# Designing a minibinder against cytochrome c oxidase assembly factor 6

Target, cytochrome c oxidase assembly factor 6 from Saccharomycetales: MGWFTNRKPIDDQTKPLSKASRKQCWDSRDSFFACLDKIGVENALDPENAAQIQTHCAKQESTFNNDCATSWIKYFKEKRVVDIKRERMIAKLESEGAQRVDLGYVGSAATPPSHRK

Starting binder, 92 residues: GSEFINLFSENKDIKKLLRKLEKVLKKKKGKKLLKEVKKILKEIKKILKKMNEPAIITKEFNVNGTKIIIIYHYGPEGDSSIIIFSKKKPLN

Predicted structure:
């Protein structure tokens, strides 16, 4: 039970979001995170960063907030922090000789690698 | 934060599957290892689907002097998994 007056959370939906709806949410997420990269902000949920985000990334954050469900906005912001820390750890381990094996999707169609070009 | 991401590693059924994963890492190598790891992660995915919650599971195993890190990610964008085989300091 949350005390927030959020819009309906994702758990009111028993079906996956449509492809178009997910794409719009993911595109605005990527735009917002690109803005965060530009200003050197990792944790968008840290109150210490709120002023800087408002000054430089307010438009991108507004679009992201409009395009995605509230619960997924929080999830993506948290995931960004975890992913940054993990990629640093992996990069350090690989520089020390660790071997990375990417298994892709488990029990479903393969996902393209994140490093496409 | 990070507590949201780790809640599912404390689930009883997921904990049991992670212990099974450790046994597989000790017994199997090569393609057989990867196949068994995918089977166990598929069972974890079933549990996470029932909970209808996103999760990021990072688990470190120490197996015969090798550190193995399994990173499993489940979310609205789908799921993915990575295994890191990290050598400890060379003893020789």
């Amino acid at each position: 039970m949350g005390w927030f007056t959020n819009r309906k959370p994702i758990d009111d939906q028993t079906k996956p979001l449509s492809k178009a709806s997910r794409k719009q949410c993911w595109d605005s997420r990527d735009s917002f995170f690109a803005c965060l990269d530009k200003i050197g902000v990792e944790n968008a949920l840290d109150p210490e960063n709120a002023a800087q985000i408002q000054t430089h990334c307010a438009k991108q954050e507004s679009t992201f907030n409009n395009d995605c469900a509230t619960s997924w906005i929080k999830y993506f912001k948290e995931k960004r922090v975890v992913d940054i820390k993990r990629e640093r750890m992996i990069a350090k381990l690989e520089s020390e000789g660790a071997q990375r094996v990417d298994l892709g999707y488990v029990g479903s169609a393969a996902t393209p690698p994140s490093h496409r070009k | 934060g990070s507590e949201f991401i780790n809640l599912f590693s404390e689930n009883k059924d997921i904990k049991k599957l992670l212990r099974k994963l450790e046994k597989v890492l000790k017994k199997k190598k090569g393609k057989k290892l990867l196949k068994e790891v995918k089977k166990i992660l598929k069972e974890i995915k079933k549990i996470l689907k029932k909970m209808n919650e996103p999760a990021i599971i990072t688990k470190e195993f120490n197996v015969n002097g090798t550190k193995i890190i399994i990173i499993y990610h489940y979310g609205p964008e789908g799921d993915s998994s990575i295994i890191i085989f990290s050598k400890k300091k060379p003893l020789n």

The site combines a helical surface with an extended segment. In the starting model, binder strand 3 pairs with the backbone of target Q99 to G104, while strands 1 and 2 lie against target K79, V82, R86 and M89. The hairpin loop between strands 2 and 3 meets the aromatic target residues W26, W72, Y75 and F76.

All structures here are predictions, and the binding outcomes are computed from them rather than measured. Each mutant carries substitutions in the binder and is compared with the parent sequence, the best design up to that point. Residues belong to the binder unless marked as the target's.

## The strand edge and the face of the sheet

S81Y changes a strand 3 serine that rests against target L103 and makes backbone hydrogen bonds with target L103 and G104. Predicted binding is reduced, and the mutant has no reliable placement on the target. A tyrosine introduced alone may be hard to fit with the strands aligned as they are here.

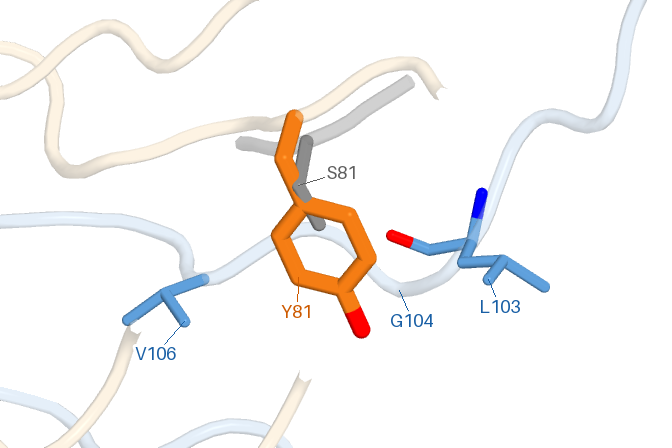
S81Y near target L103, G104 and V106, with the old side chain in gray, the new one in orange and target residues in blue. Throughout, dashed lines are the polar contacts of just the one model drawn; the text goes by what most predictions agree on, which may be fewer bonds.

I71Y replaces a strand 2 isoleucine lying against target R86. The substitution is predicted to be beneficial and enters the parent sequence. Y71 keeps that contact and also reaches target I90, so the larger ring probably covers more nonpolar surface on the helix, including the arginine's hydrocarbon stem.

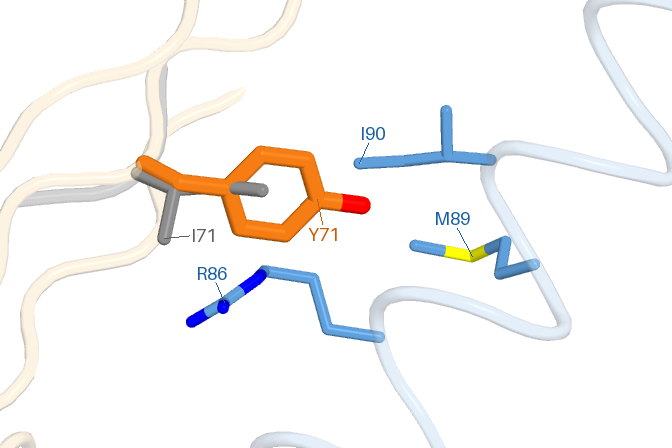
I71Y beside target R86, M89 and I90.

H73E, S80L and F85L come together. On strand 2, H73 hydrogen-bonds to target Y75 and touches target K79; on strand 3, S80 grazes target G104, and F85 pairs with target Q99 and lies against target V101. The result is a large predicted loss, with no dependable model of the complex. Losing the histidine's hydrogen bond or the phenylalanine's broad surface could contribute, but neither change is isolated.

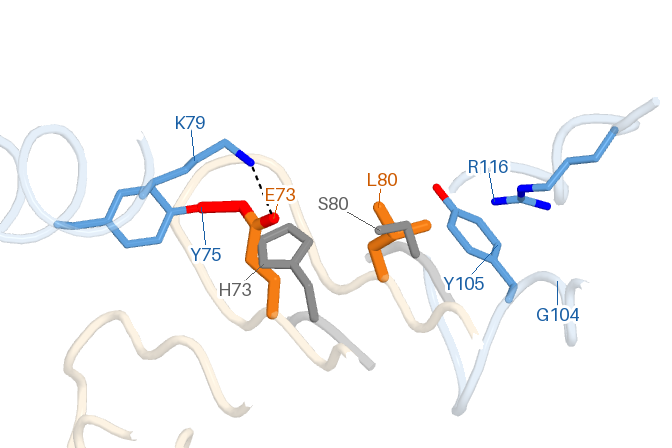
H73E and S80L with target Y75, K79, G104 and Y105.

K45D, Y71T and K87V alter a helix 2 lysine bonded to the backbone of target V106, the tyrosine on target R86 and I90, and a loop lysine with no lasting contact. Together they are predicted to destabilize the complex severely. The binder's position is uncertain, though threonine is plausibly too short to cover the surface that tyrosine reaches.

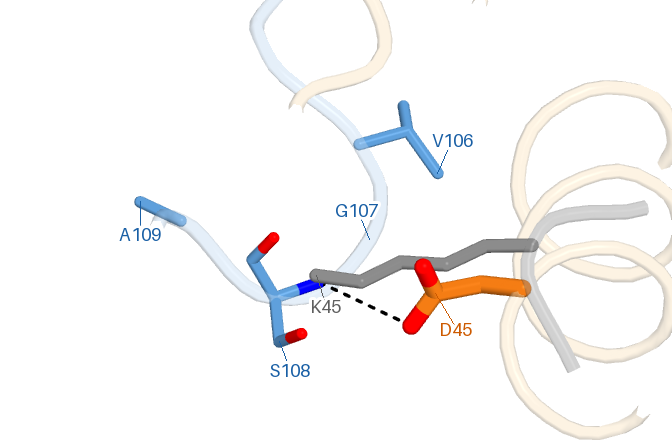
K45D near target V106, G107, S108 and A109.

K45D also appears with S81F and F85A, so that all the changes face the extended segment, at target V106, L103 and G104, and Q99 and V101 respectively. Predicted binding is greatly reduced, and no clear arrangement emerges. Alanine would remove most of the packing surface at position 85, but its share of the loss is unknown.

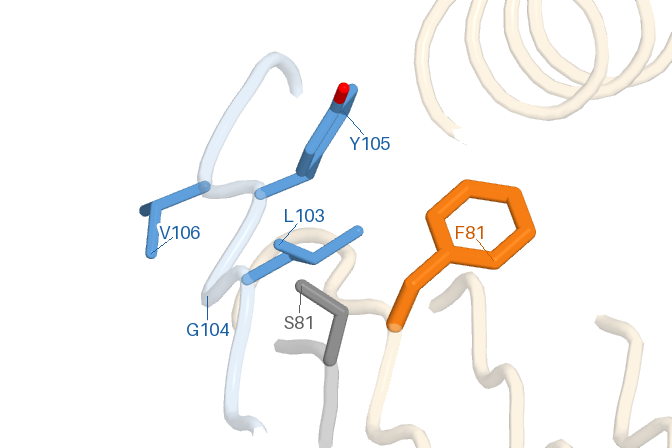
S81F beside target L103, G104, Y105 and V106.

S80Y, S81Y and S86D all fall on strand 3, where S80 brushes target G104, S81 pairs with target L103 and G104, and S86 lightly touches target L93 and A98. The set is expected to enhance affinity, and all three are carried forward.

The binder shifts on the target. Y80 hydrogen-bonds to target K79, lies against target K79 and Y105, and pairs through its backbone with target V106. Y81 rests on target G104, while D86 only skims target L93. Elsewhere, P54 gains target S71 and I56 gains target Y75 and E78, while L34 leaves target V101 and L103 and E77 loses its salt bridge to target K79. Since S81Y alone is predicted to be deleterious, its effect appears to depend on its partners, perhaps because Y80 supports a strand alignment with room for both rings.

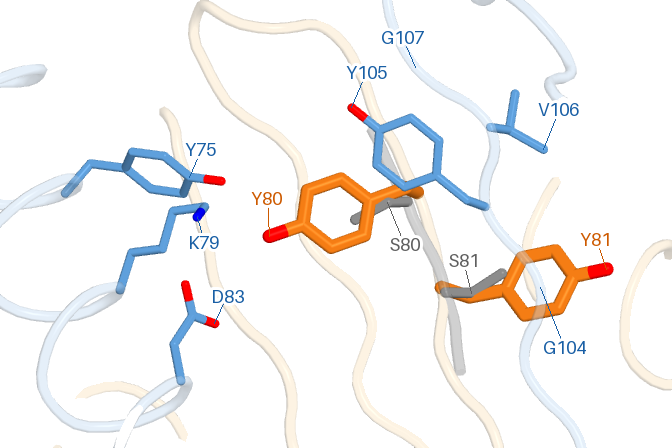
S81Y and S80Y, with the old binder laid onto the new pose, near target K79, G104, Y105 and V106.

## The hairpin loop and its flanks

E77D shortens a hairpin glutamate that now rests on target W26. This is predicted to be strongly deleterious. D77 touches target F4 and F76 instead, L34 regains target L103, and I84 loses target M89. Because the charge is the same, side-chain reach is the likely issue.

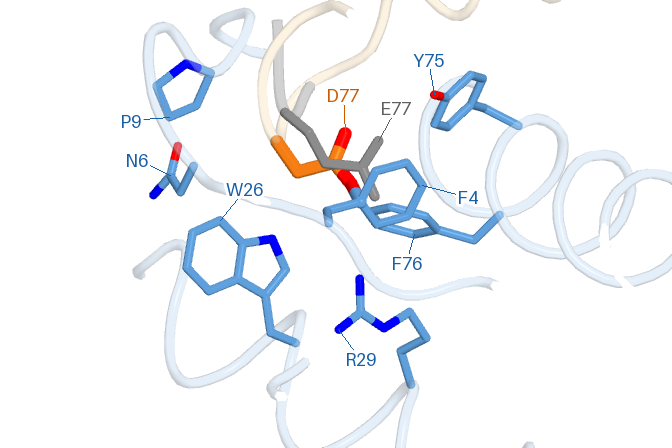
E77D among target F4, W26, Y75 and F76.

F4T, G75D and K87V affect separate loops. F4 lies against target K74 and E78, G75 grazes target Y75, and K87 now meets target A98 and Q99. A large predicted loss follows, and the binder cannot be placed with confidence. Removing a ring or restricting the hairpin's flexible glycine might be responsible.

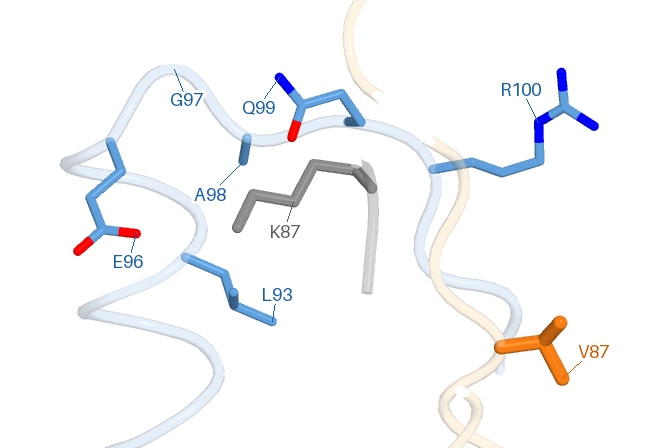
K87V, with the mutant laid onto the earlier design's pose, near target A98, Q99 and R100.

A55W, E77L and D79F add hydrophobic bulk around the hairpin. A55 on strand 1 brushes target Y75, E77 contacts target W26, and D79 on strand 3 skims target V106 and G107. The combination is expected to reduce affinity sharply and yields no trustworthy complex. The new side chains may crowd the site or remove useful polarity.

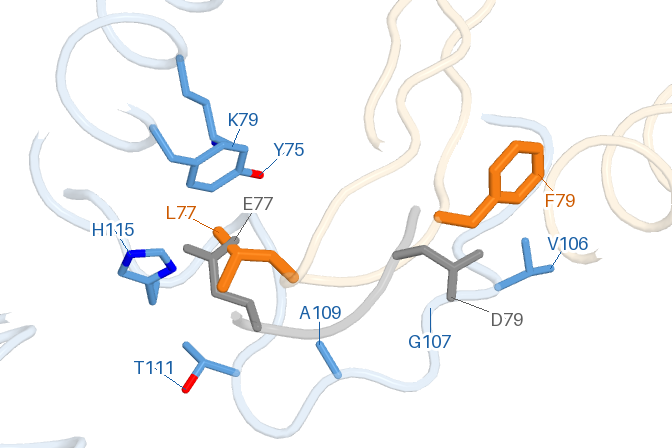
E77L and D79F with target Y75, K79, V106 and G107.

F4Y, Y80T and I82Q change the phenylalanine on target K74 and E78, the tyrosine on target K79, Y105 and V106, and a strand 3 isoleucine on target R86. Predicted binding is much reduced, leaving the geometry unresolved. Both strand substitutions give up nonpolar surface, which could loosen this edge of the sheet.

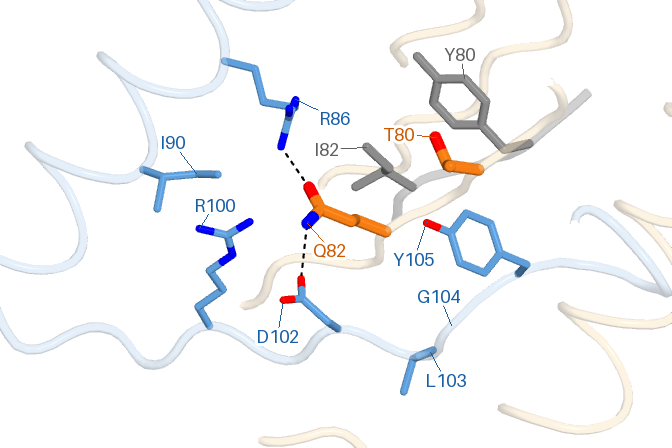
Y80T and I82Q near target R86, L103, G104 and Y105.

P76F places an aromatic ring in the hairpin, where proline nestles against target W72, Y75 and F76. It is predicted to destabilize the complex greatly, and no convincing bound position is found. Proline's compact shape and constrained backbone probably suit this aromatic cluster better than a projecting ring does.

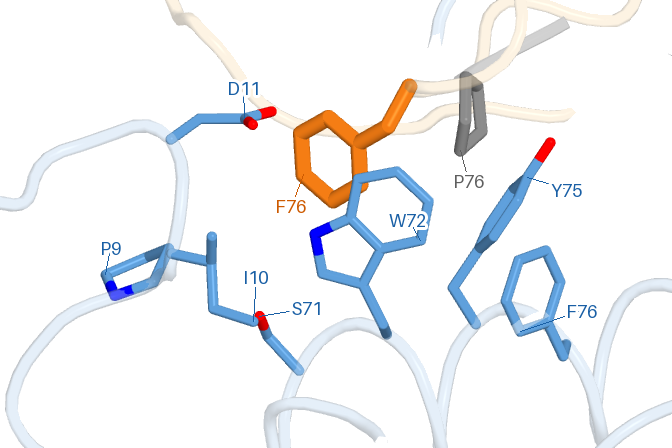
Binder P76F beside target W72, Y75 and F76.

K45H, Y80W and I84N involve a lysine that no longer has a stable contact, the tyrosine on target K79, Y105 and V106, and a strand 3 isoleucine set among target R86, M89, I90 and V101. The mutant shows a large predicted loss and has no reliable fit. Polar asparagine seems poorly suited to that mostly hydrophobic patch, although tryptophan's bulk may also matter.

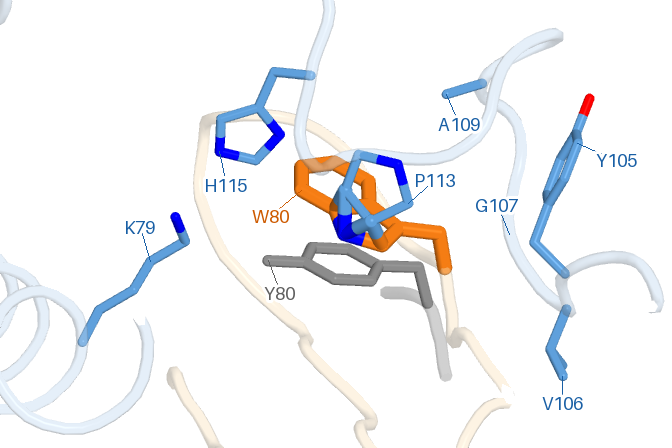
Y80W near target K79, Y105, V106 and P113.

K45D, Y71T and P76S alter the same free lysine, the tyrosine now on target V82, R86 and M89, and the proline in the aromatic cluster. They are predicted to be highly deleterious. The model is too uncertain to show new contacts, but small polar residues at 71 and 76 would be expected to weaken packing at both sites.

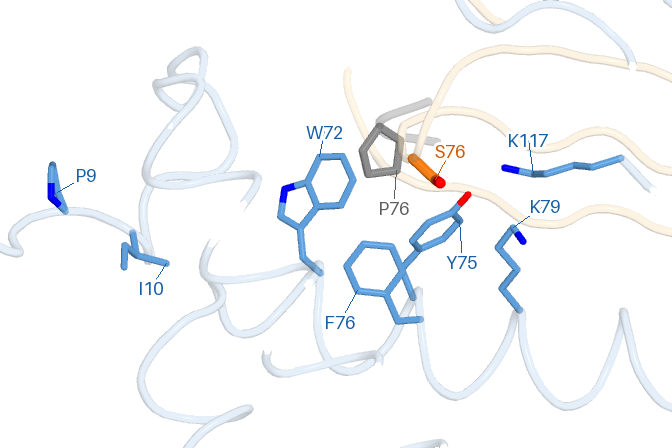
P76S with target W72, Y75, F76 and K79.

H73Q, P76I and K87I replace residues that touch target K79, the aromatic cluster, and target A98 and Q99, respectively. Predicted binding falls steeply, with no settled orientation. Hydrophobicity alone may not substitute for proline's shape, though the accompanying changes prevent a firm conclusion.

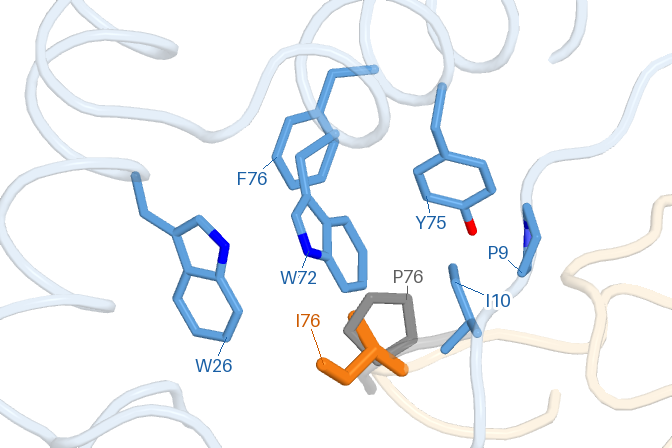
P76I among target W26, W72, Y75 and F76.

P76W puts the largest aromatic side chain in place of the proline on target W72, Y75 and F76. It is expected to reduce affinity greatly. W76 meets target S71, W72 and Y75, and its backbone hydrogen-bonds to target Y75, but the binder moves. P54 loses target S71, and I56 loses target Y75 and E78. Contacts return between L34 and target L103 and between Y71 and target I90, as does the E77 salt bridge to target K79. The bulky ring apparently fits only by displacing the binder from a more favorable position.

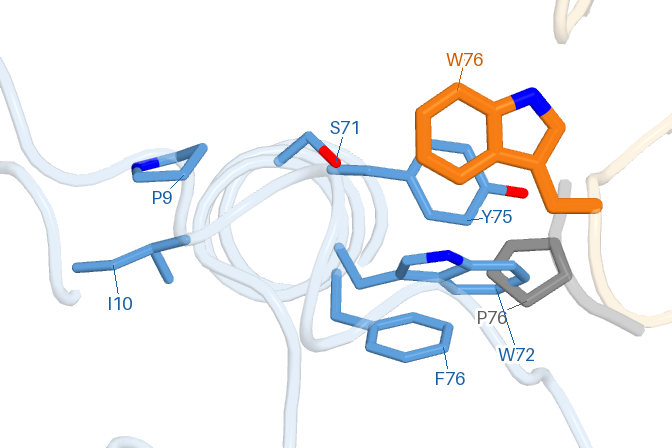
P76W beside target S71, W72, Y75 and F76.

## The rim and the neighboring strands

L33M on helix 2 is combined with A55G and K59A on strand 1. Neither L33 nor K59 has a persistent target contact, and A55 just brushes target Y75. Predicted binding is improved, and this mutant becomes the parent sequence. The new residues engage the target no more than the old ones, while the binder shifts and Y80 stops packing against target K79. The contacts do not explain the gain.

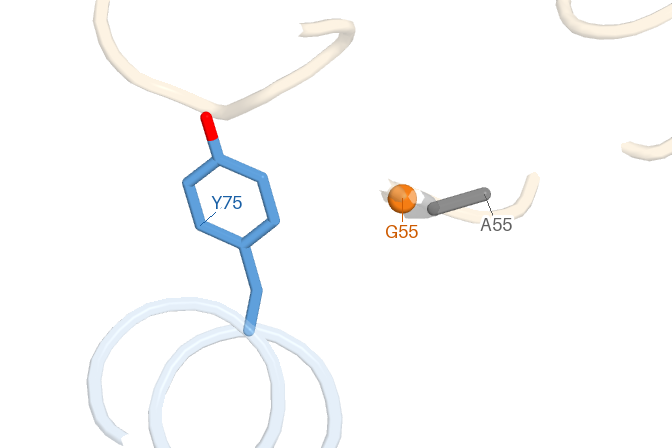
A55G next to target Y75.

G75E, Y81M and I82Q span the hairpin and strand 3. G75 grazes target Y75, Y81 lies along target L103 to Y105 and pairs with target G104, and I82 touches target R86 and L103. The predicted loss is large. In a shifted complex, E75 touches target W72 and hydrogen-bonds to target Y75, and Q82 hydrogen-bonds to target R86, but M81 holds no stable contact. E77 gains a salt bridge to target R22, while H73 loses its hydrogen bond to target Y75. The new polar contacts probably cannot repay the lost strand pairing and packing.

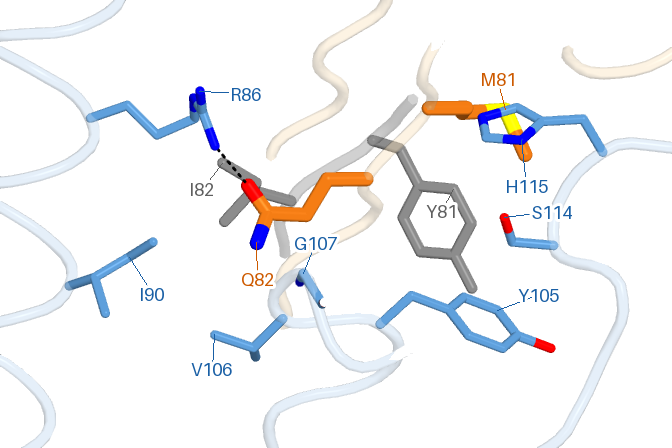
Y81M and I82Q near target R86, I90, Y105 and V106.

Y74K replaces a strand 2 tyrosine in marginal contact with target Y75. The substitution is predicted to be roughly neutral and is not kept. Binder K74 remains just as peripheral, although H73 loses its packing against target K79. This side chain likely contributes little to the interface.

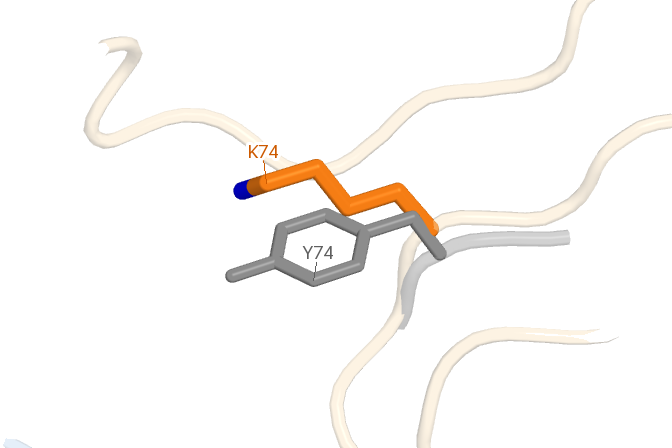
Y74K, with no target residue close enough to be drawn.

## The whole interface

The best design carries L33M, A55G, K59A, I71Y, S80Y, S81Y and S86D. Its predicted binding is greatly improved over the start, and its interface is modelled with confidence.

Final binder: GSEFINLFSENKDIKKLLRKLEKVLKKKKGKKMLKEVKKILKEIKKILKKMNEPGIITAEFNVNGTKIIIYYHYGPEGDYYIIIFDKKKPLN

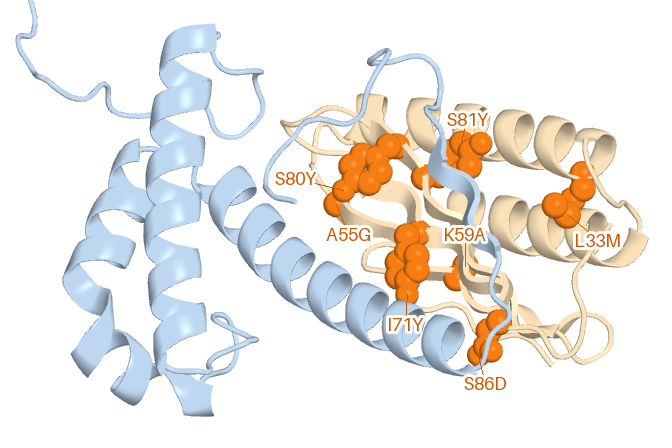
The final complex, with the target in pale blue, the binder in pale orange and side chains that differ from the start as orange spheres.

The predictions favor an edge strand that pairs with the target's extended segment, here through the backbones of Y81, I83 and F85 with target G104, D102 and R100. Tyrosines at 80 and 81 cover target L103 to Y105, though their support comes from a joint change with S86D. Facing the target's helical surface, large nonpolar or aromatic side chains appear to suit best: Y71 on target V82 and R86, I82 on target R86 and L103, I84 on target R86, M89 and I90, and I56 between target Y75 and V82.

At the aromatic cluster, the predictions favor compact proline at 76 and full-length glutamate at 77, with H73 and E77 hydrogen-bonding to target Y75. They argue most directly against large aromatic residues at 76 and aspartate at 77. Combined substitutions also suggest avoiding small or polar replacements at 71, 80, 82 and 84, even where these offer a new hydrogen bond.